Substitutions in a minibinder against a Vibrionaceae RNA-binding protein

The target was an RNA-binding protein from Vibrionaceae.

Target sequence: MKQHSLKIRTEYLNAILDGDKTFEIRENDRDFKVGDRIHLSDGNRYLVIRIKYITDFAQQDGYIVFSFDWIEGGKL

Starting binder sequence: MSEVEKLKASLKNLKKELEELMKEPEKLKKGEIEIVKSMYRFSKKIPLGDVESAEDMIKDMKIYVNYLIKKVEAQ

Here is the predicted structure of the unmutated complex.
Amino acid sequence: MKQHSLKIRTEYLNAILDGDKTFEIRENDRDFKVGDRIHLSDGNRYLVIRIKYITDFAQQDGYIVFSFDWIEGGKL
Amino acid sequence: MSEVEKLKASLKNLKKELEELMKEPEKLKKGEIEIVKSMYRFSKKIPLGDVESAEDMIKDMKIYVNYLIKKVEAQ
């Protein structure tokens, strides 16, 4: 399993923390796999999520869509 | 039409498409319907203050939603 680091806008991080957003759409610029952890940060706070499901949708421009569970969060 | 009004119209259309997908959840994989449900909840709360960011988010969501609609229609 790997851990990735990604930036996120504060407003989208807020939506994740509120439970309203449990998906991500990202450039497929690394080898994302189910079970990988992602450190999401807006520069002030962070959240660690774990990829739960990656859609079989192949994007021509190299994007993926996945769902996740959260593991932990805090201030930076 | 202003940029914000165009954005709200796109968002309204996205919400409608997500509602249609949720009417027949058995036609989607479990992971797909979970993403659709999350997209629907999030669509009601997308911050519209940064028009460019909201446009990009809605566009990206619509690409996946259109894929799912076509997949459902082919069944």

Every structure and outcome here reflects how a prediction model saw the interface, and none was measured in a lab.

The first candidate, E34I/D60M, had far lower predicted affinity than the starting design, which remained the incumbent. In the binder, Glu34 on helix 2 had formed a salt bridge with target Lys52, and Asp60 on helix 3 had rested against target Ile25. Both substitutions traded an acid for a hydrophobic side chain. The variant could not be placed reliably on the target, and this candidate alone could not show which change was responsible.

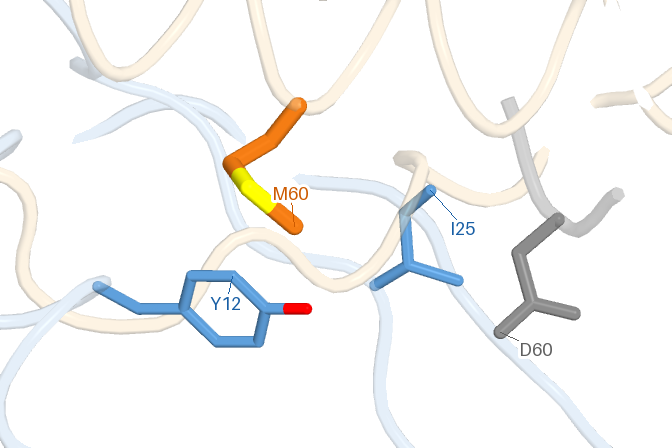
D60M near target Tyr12 and Ile25, with the variant laid onto the earlier pose, the old side chain gray, the new one orange and target residues blue. Throughout, dashed lines are the polar contacts of just the one model drawn; only those that persist from model to model count as bonds in the text.

For I35V, the predicted outcome was a large loss of affinity. Binder Ile35, on helix 2, had sat against target strand residues Tyr53, Val65, Phe66 and Ser67. With valine, no convincing complex emerged. Valine keeps the branching of isoleucine but is one carbon smaller, which suggested that this largely hydrophobic patch needed to be filled closely.

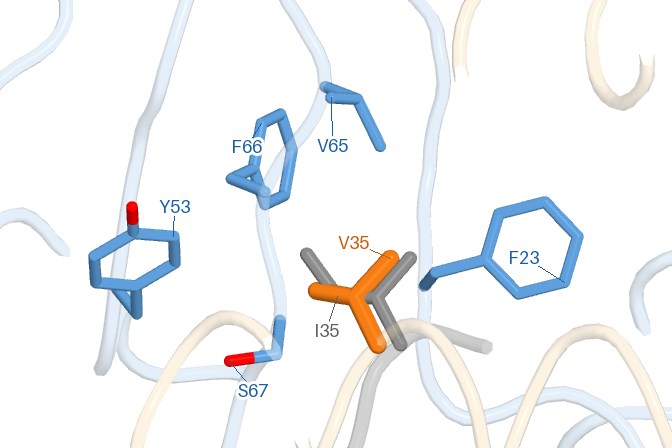
I35V beside target Phe23, Tyr53, Val65, Phe66 and Ser67.

The model suggested that D60M alone left affinity higher than before, and this candidate became the incumbent. Binder Met60 kept the contact with target Ile25 and also reached target Tyr63, a pair that probably suited a long, flexible side chain better than a short acid. Elsewhere, binder Ile35 gained target Phe23, and binder Arg41 met target Asp20 and hydrogen-bonded to the backbone of Gly19. The result pointed to E34I as the likely problem in the first candidate.

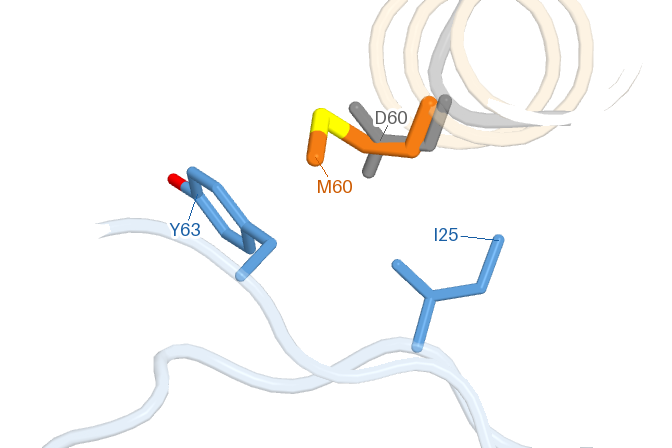
D60M with target Ile25 and Tyr63.

Where Y67N was made, predicted affinity fell, and the substitution was dropped. Binder Tyr67, on helix 3, had hydrogen-bonded to target Asp56 while lying against Phe57 in the same loop. The smaller asparagine touched only target Ala58. Binder Lys29 also lost its salt bridge to target Asp56, and binder Ile63 its contact with Phe57. A polar group without tyrosine's ring and reach apparently could not hold this loop as well.

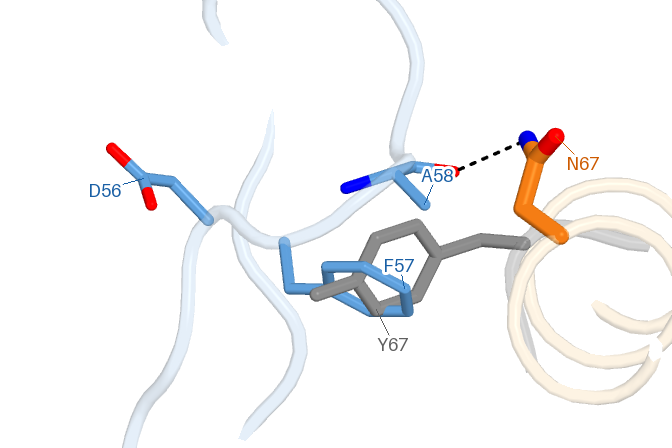
Y67N next to target Asp56, Phe57 and Ala58.

The computed consequence of E34R was a large loss in binding, so the incumbent stayed. The substitution put a positive charge where binder Glu34 had paired with target Lys52 in the starting design, and the model found no dependable binding arrangement. Repulsion may have contributed. However, the candidate carrying neutral Ile34 had also fared badly, so loss of the acid was the explanation that fitted both.

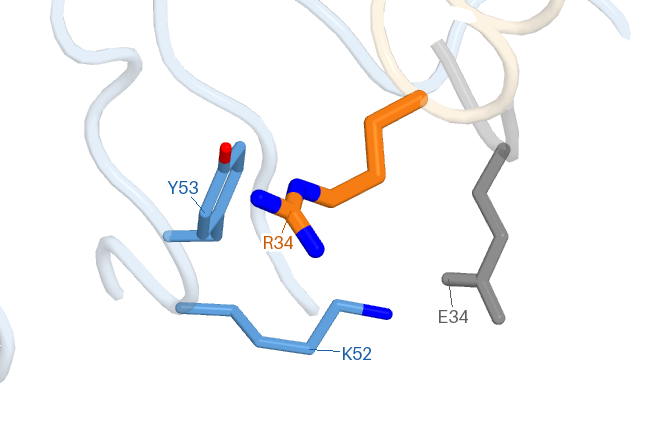
E34R laid onto the earlier pose, near target Lys52 and Tyr53.

Once M39Y was made, the binder was expected to grip the target far more loosely than the incumbent did, and methionine was retained. Binder Met39, on helix 2, had touched target Phe23. Tyrosine kept that contact and added target Val65, but binder Ile35 lost Phe23, and binder Lys29 lost its salt bridge to target Asp56. The bulky, rigid ring may have disturbed the surrounding fit by more than its new contact could repay.

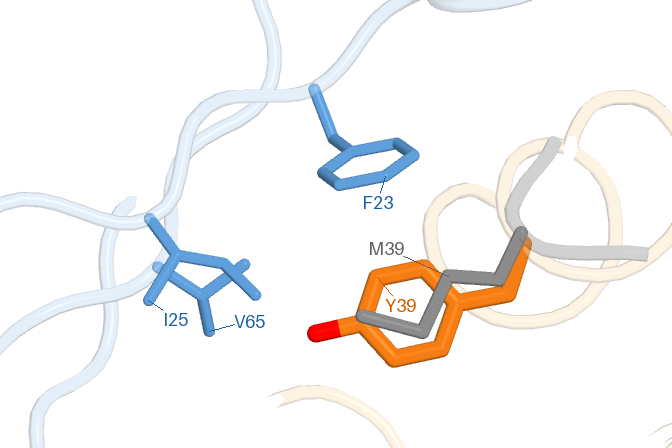
M39Y among target Phe23, Ile25 and Val65.

The I63E candidate's modelled affinity was far below the incumbent's, and it was set aside. Binder Ile63, on helix 3, had leaned on target Phe57, whereas glutamate found no lasting partner. The whole binder shifted, bringing its Met1 against target Gln60 and Tyr63 and its Glu3 against target Tyr12. A charge was probably a poor replacement for a hydrophobic side chain beside the Phe57 ring.

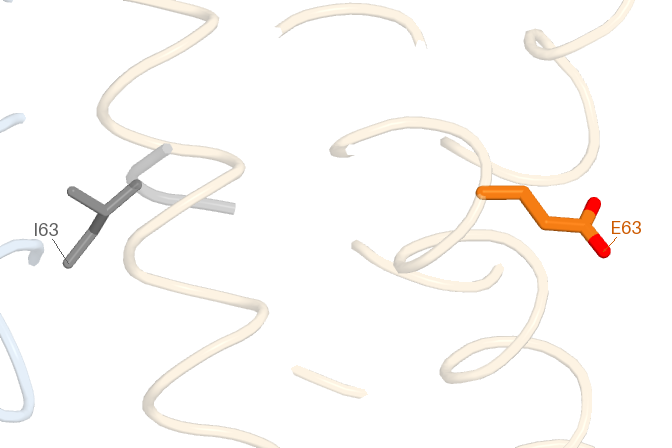
I63E with the old binder laid onto the new pose and no target residue close enough to draw.

For K71H, the prediction was essentially no change in affinity, and the incumbent kept lysine. Binder Lys71, toward the end of helix 3, had formed a salt bridge with target Asp56. Histidine made no consistent contact, while binder Glu32 regained one with target Tyr53. The bridge seemed to contribute little, as is common for charge pairs exposed to water.

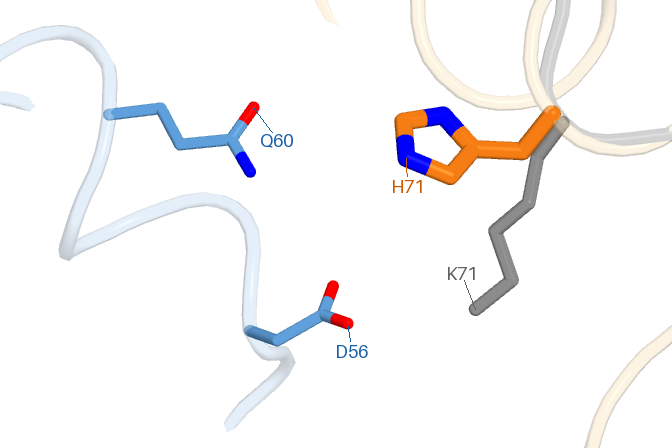
K71H with target Asp56 and Gln60.

According to the model, K29R/A54V left affinity much lower than before, and neither substitution was kept. Binder Lys29, in a loop, had paired with target Asp56, and binder Ala54 on helix 3 had only grazed target Tyr12. The variant had no trustworthy position on the target. Valine may have crowded a tight space, or arginine may have fitted poorly despite keeping the charge, but the two effects could not be separated.

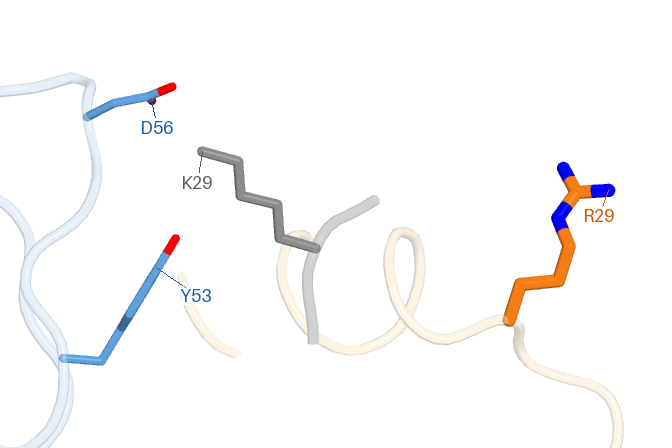
K29R laid onto the earlier pose, near target Tyr53 and Asp56.

With M60R/I63L, predicted affinity climbed, and both substitutions passed into the new incumbent. Binder Arg60 lay against target Ile25 and Tyr63 as methionine had, and added a hydrogen bond to the Ile25 backbone, despite sitting near the like charge of target Arg26. Binder Leu63 kept target Phe57 and also reached Tyr63, while binder Met39 gained target Ile25. Arginine's long stem plausibly preserved the packing while its tip supplied a polar anchor, though neither substitution was tested alone.

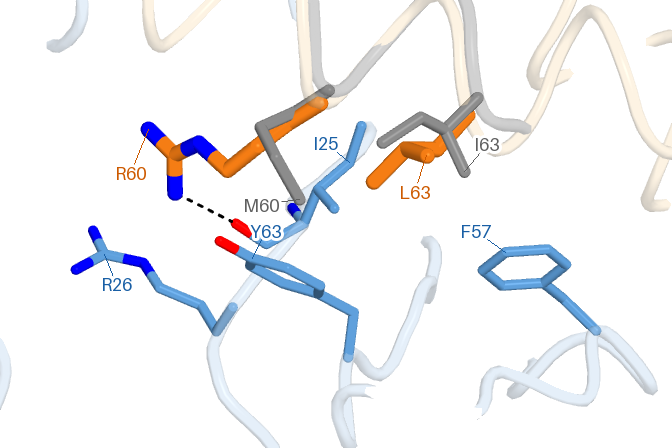
M60R/I63L with target Ile25, Arg26, Phe57 and Tyr63.

R60H/K71R brought a large computed loss in binding and was not carried forward. Binder His60 still touched target Ile25 and Tyr63 but lacked the backbone hydrogen bond, while binder Arg71 preserved the salt bridge to target Asp56. Binder Met39 lost target Ile25, binder Leu63 lost target Tyr63, and binder Arg41 lost a salt bridge to target Asp20. Since position 71 had already tolerated a change, the shorter reach of His60 was the likelier cause, although this was not isolated.

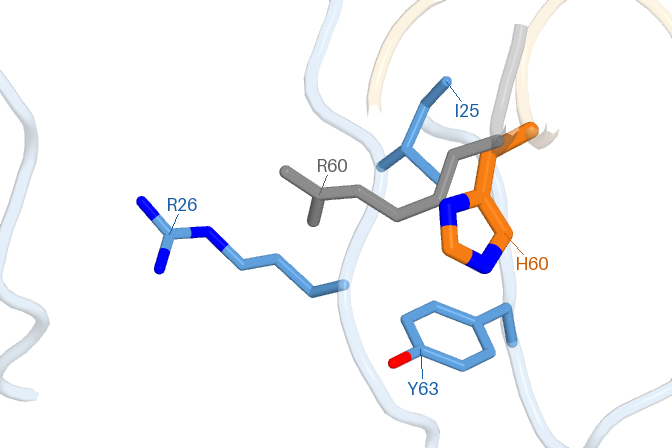
R60H beside target Ile25, Arg26 and Tyr63.

After F42L/S53D, the binder was predicted to hold the target about as tightly as the incumbent, which stayed in place. Binder Phe42, on helix 2, had nestled among target Tyr12, Ala15, Lys21 and Phe23, and leucine kept all but Ala15. Binder Ser53, on helix 3, had hydrogen-bonded to target Arg9 and Tyr12. Aspartate retained a hydrogen bond to Tyr12 and formed a salt bridge with Arg9. Each change may have been harmless, or a gain at one may have offset a loss at the other.

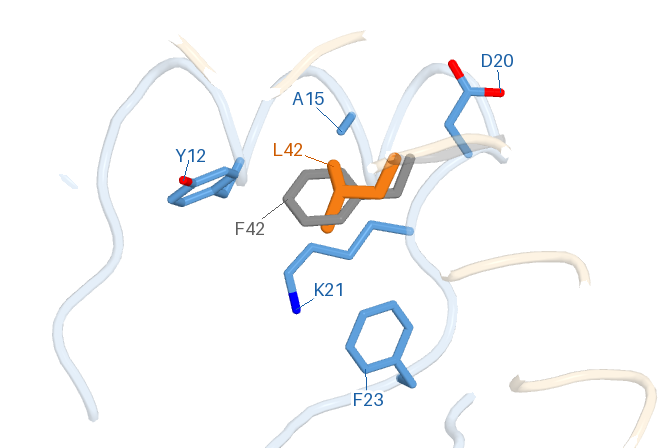
F42L among target Tyr12, Ala15, Asp20, Lys21 and Phe23.

The G31L candidate's predicted affinity was much lower than the incumbent's, so glycine stayed. Binder Gly31, on helix 2, had made only glancing contact with target Tyr53, and with leucine the model could not settle on a complex. The contacts offered little explanation, though there may have been no room for a large side chain.

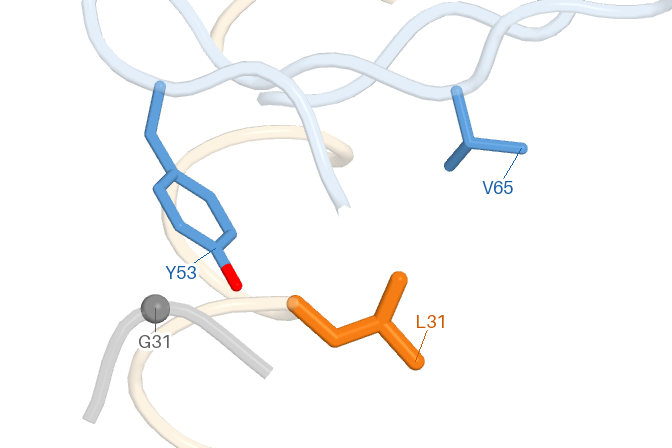
G31L laid onto the earlier pose, near target Tyr53 and Val65.

For I35L, the predicted outcome was a loss of affinity, and isoleucine was kept. Binder Leu35 still met target Tyr53, Val65 and Ser67 but no longer reached Phe23. Further along the helix, binder Ser38 and Arg41 lost their hydrogen bonds to the target backbone at Asp20 and Gly19, respectively. Leucine matches isoleucine in size but branches differently, so together with I35V this suggested that both volume and shape mattered.

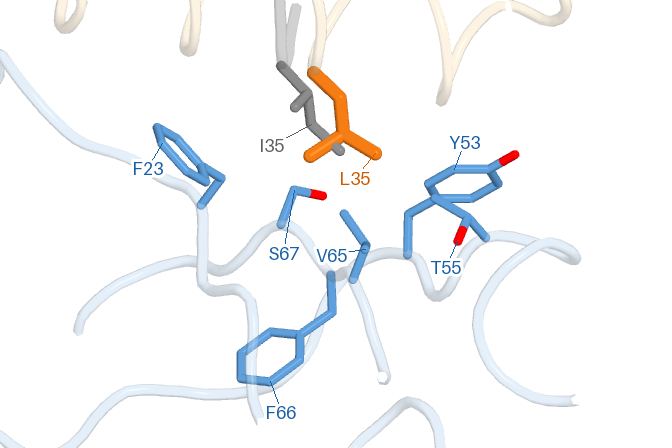
I35L with target Phe23, Tyr53, Thr55, Val65, Phe66 and Ser67.

The model indicated that S2T/K45P left affinity far lower than before, and the pair was discarded. Binder Ser2 had had no regular contact with the target, whereas binder Lys45 on helix 2 had lain against target Asp20 and formed a salt bridge with it. No reliable complex was obtained. Proline removes that charge and tends to disrupt helices, making it the more plausible cause, though it was not tried separately.

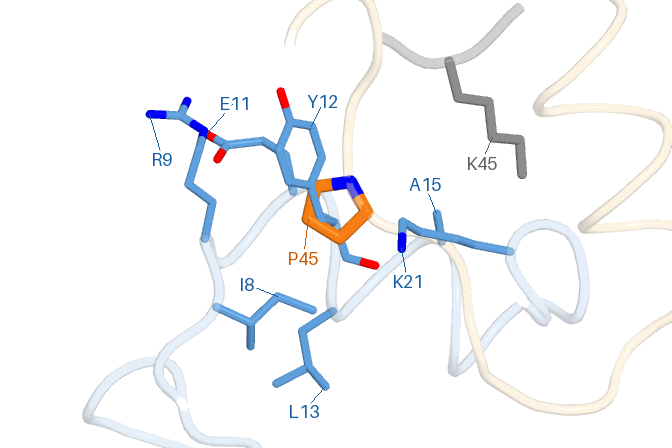
K45P laid onto the earlier pose, with target residues including Arg9, Glu11, Tyr12, Ala15 and Lys21.

Where D50Q was made, modelled affinity dropped steeply, and the incumbent was unchanged. Binder Asp50, in the loop between helices 2 and 3, had sat against target Arg9 in a salt bridge. Neutral glutamine held no stable contact, and the binder moved, with its Met1 meeting target Gln60 and its Ile35 leaving target Phe23. This charge pair appeared to help set the binder's orientation.

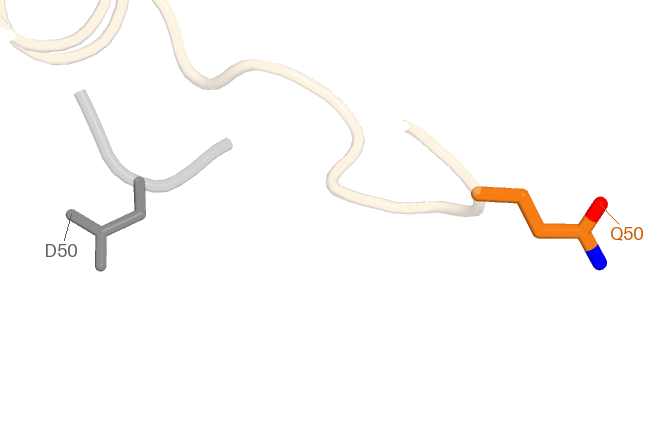
D50Q with the old binder laid onto the new pose and no target residue near enough to show.

The computed consequence of F42E was a large loss in binding, and phenylalanine was retained. Binder Phe42 had been surrounded by target Tyr12, Ala15, Lys21 and Phe23, but the glutamate variant could not be positioned with any certainty. Leucine had been tolerated here alongside S53D, so the site probably needed hydrophobic bulk and could not accommodate a buried acid, even with target Lys21 nearby.

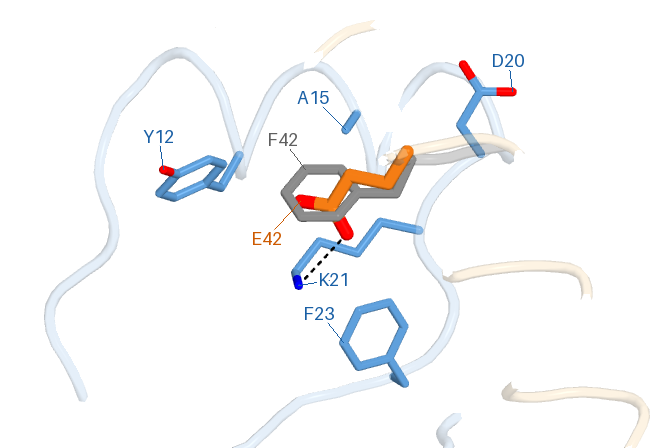
F42E among target Tyr12, Ala15, Asp20, Lys21 and Phe23.

The best design overall was the M60R/I63L candidate, which differed from the start by D60R/I63L. Its predicted binding was far better than the starting design's, and its interface was modelled with confidence.

Final binder sequence: MSEVEKLKASLKNLKKELEELMKEPEKLKKGEIEIVKSMYRFSKKIPLGDVESAEDMIKRMKLYVNYLIKKVEAQ

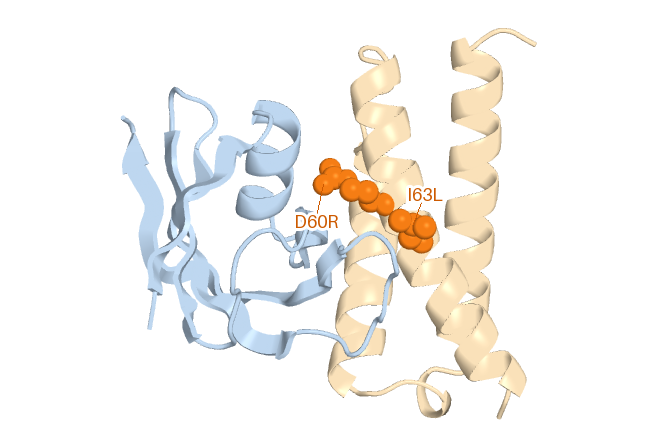
The whole final complex, with the target pale blue, the binder pale orange and the D60R/I63L side chains as orange spheres.

Overall, the predictions favored two binder helices laying closely fitted hydrophobic side chains across target Tyr12, Phe23, Ile25, Tyr53, Phe57, Tyr63 and Val65. On the binder, that meant isoleucine at 35, methionine at 39, a sizeable hydrophobic residue at 42, an aliphatic one at 63 and tyrosine at 67. Position 60 did best with a long side chain reaching target Ile25 and Tyr63, especially arginine paired with Leu63. Binder Met57, Met61 and Tyr64 also lined this surface, and Ser38 and Arg41 supplied hydrogen bonds, but none of these was varied.

Around that core, the predictions favored keeping binder Asp50 opposite target Arg9, an acid at binder position 34 (although the final contacts did not explain it) and probably binder Lys45 opposite target Asp20. The salt bridge from binder Lys71 appeared dispensable. They disfavored acids at binder positions 42 and 63, added bulk at 31 or 39, a smaller side chain at 67, probably proline at 45, and even conservative replacements for Ile35.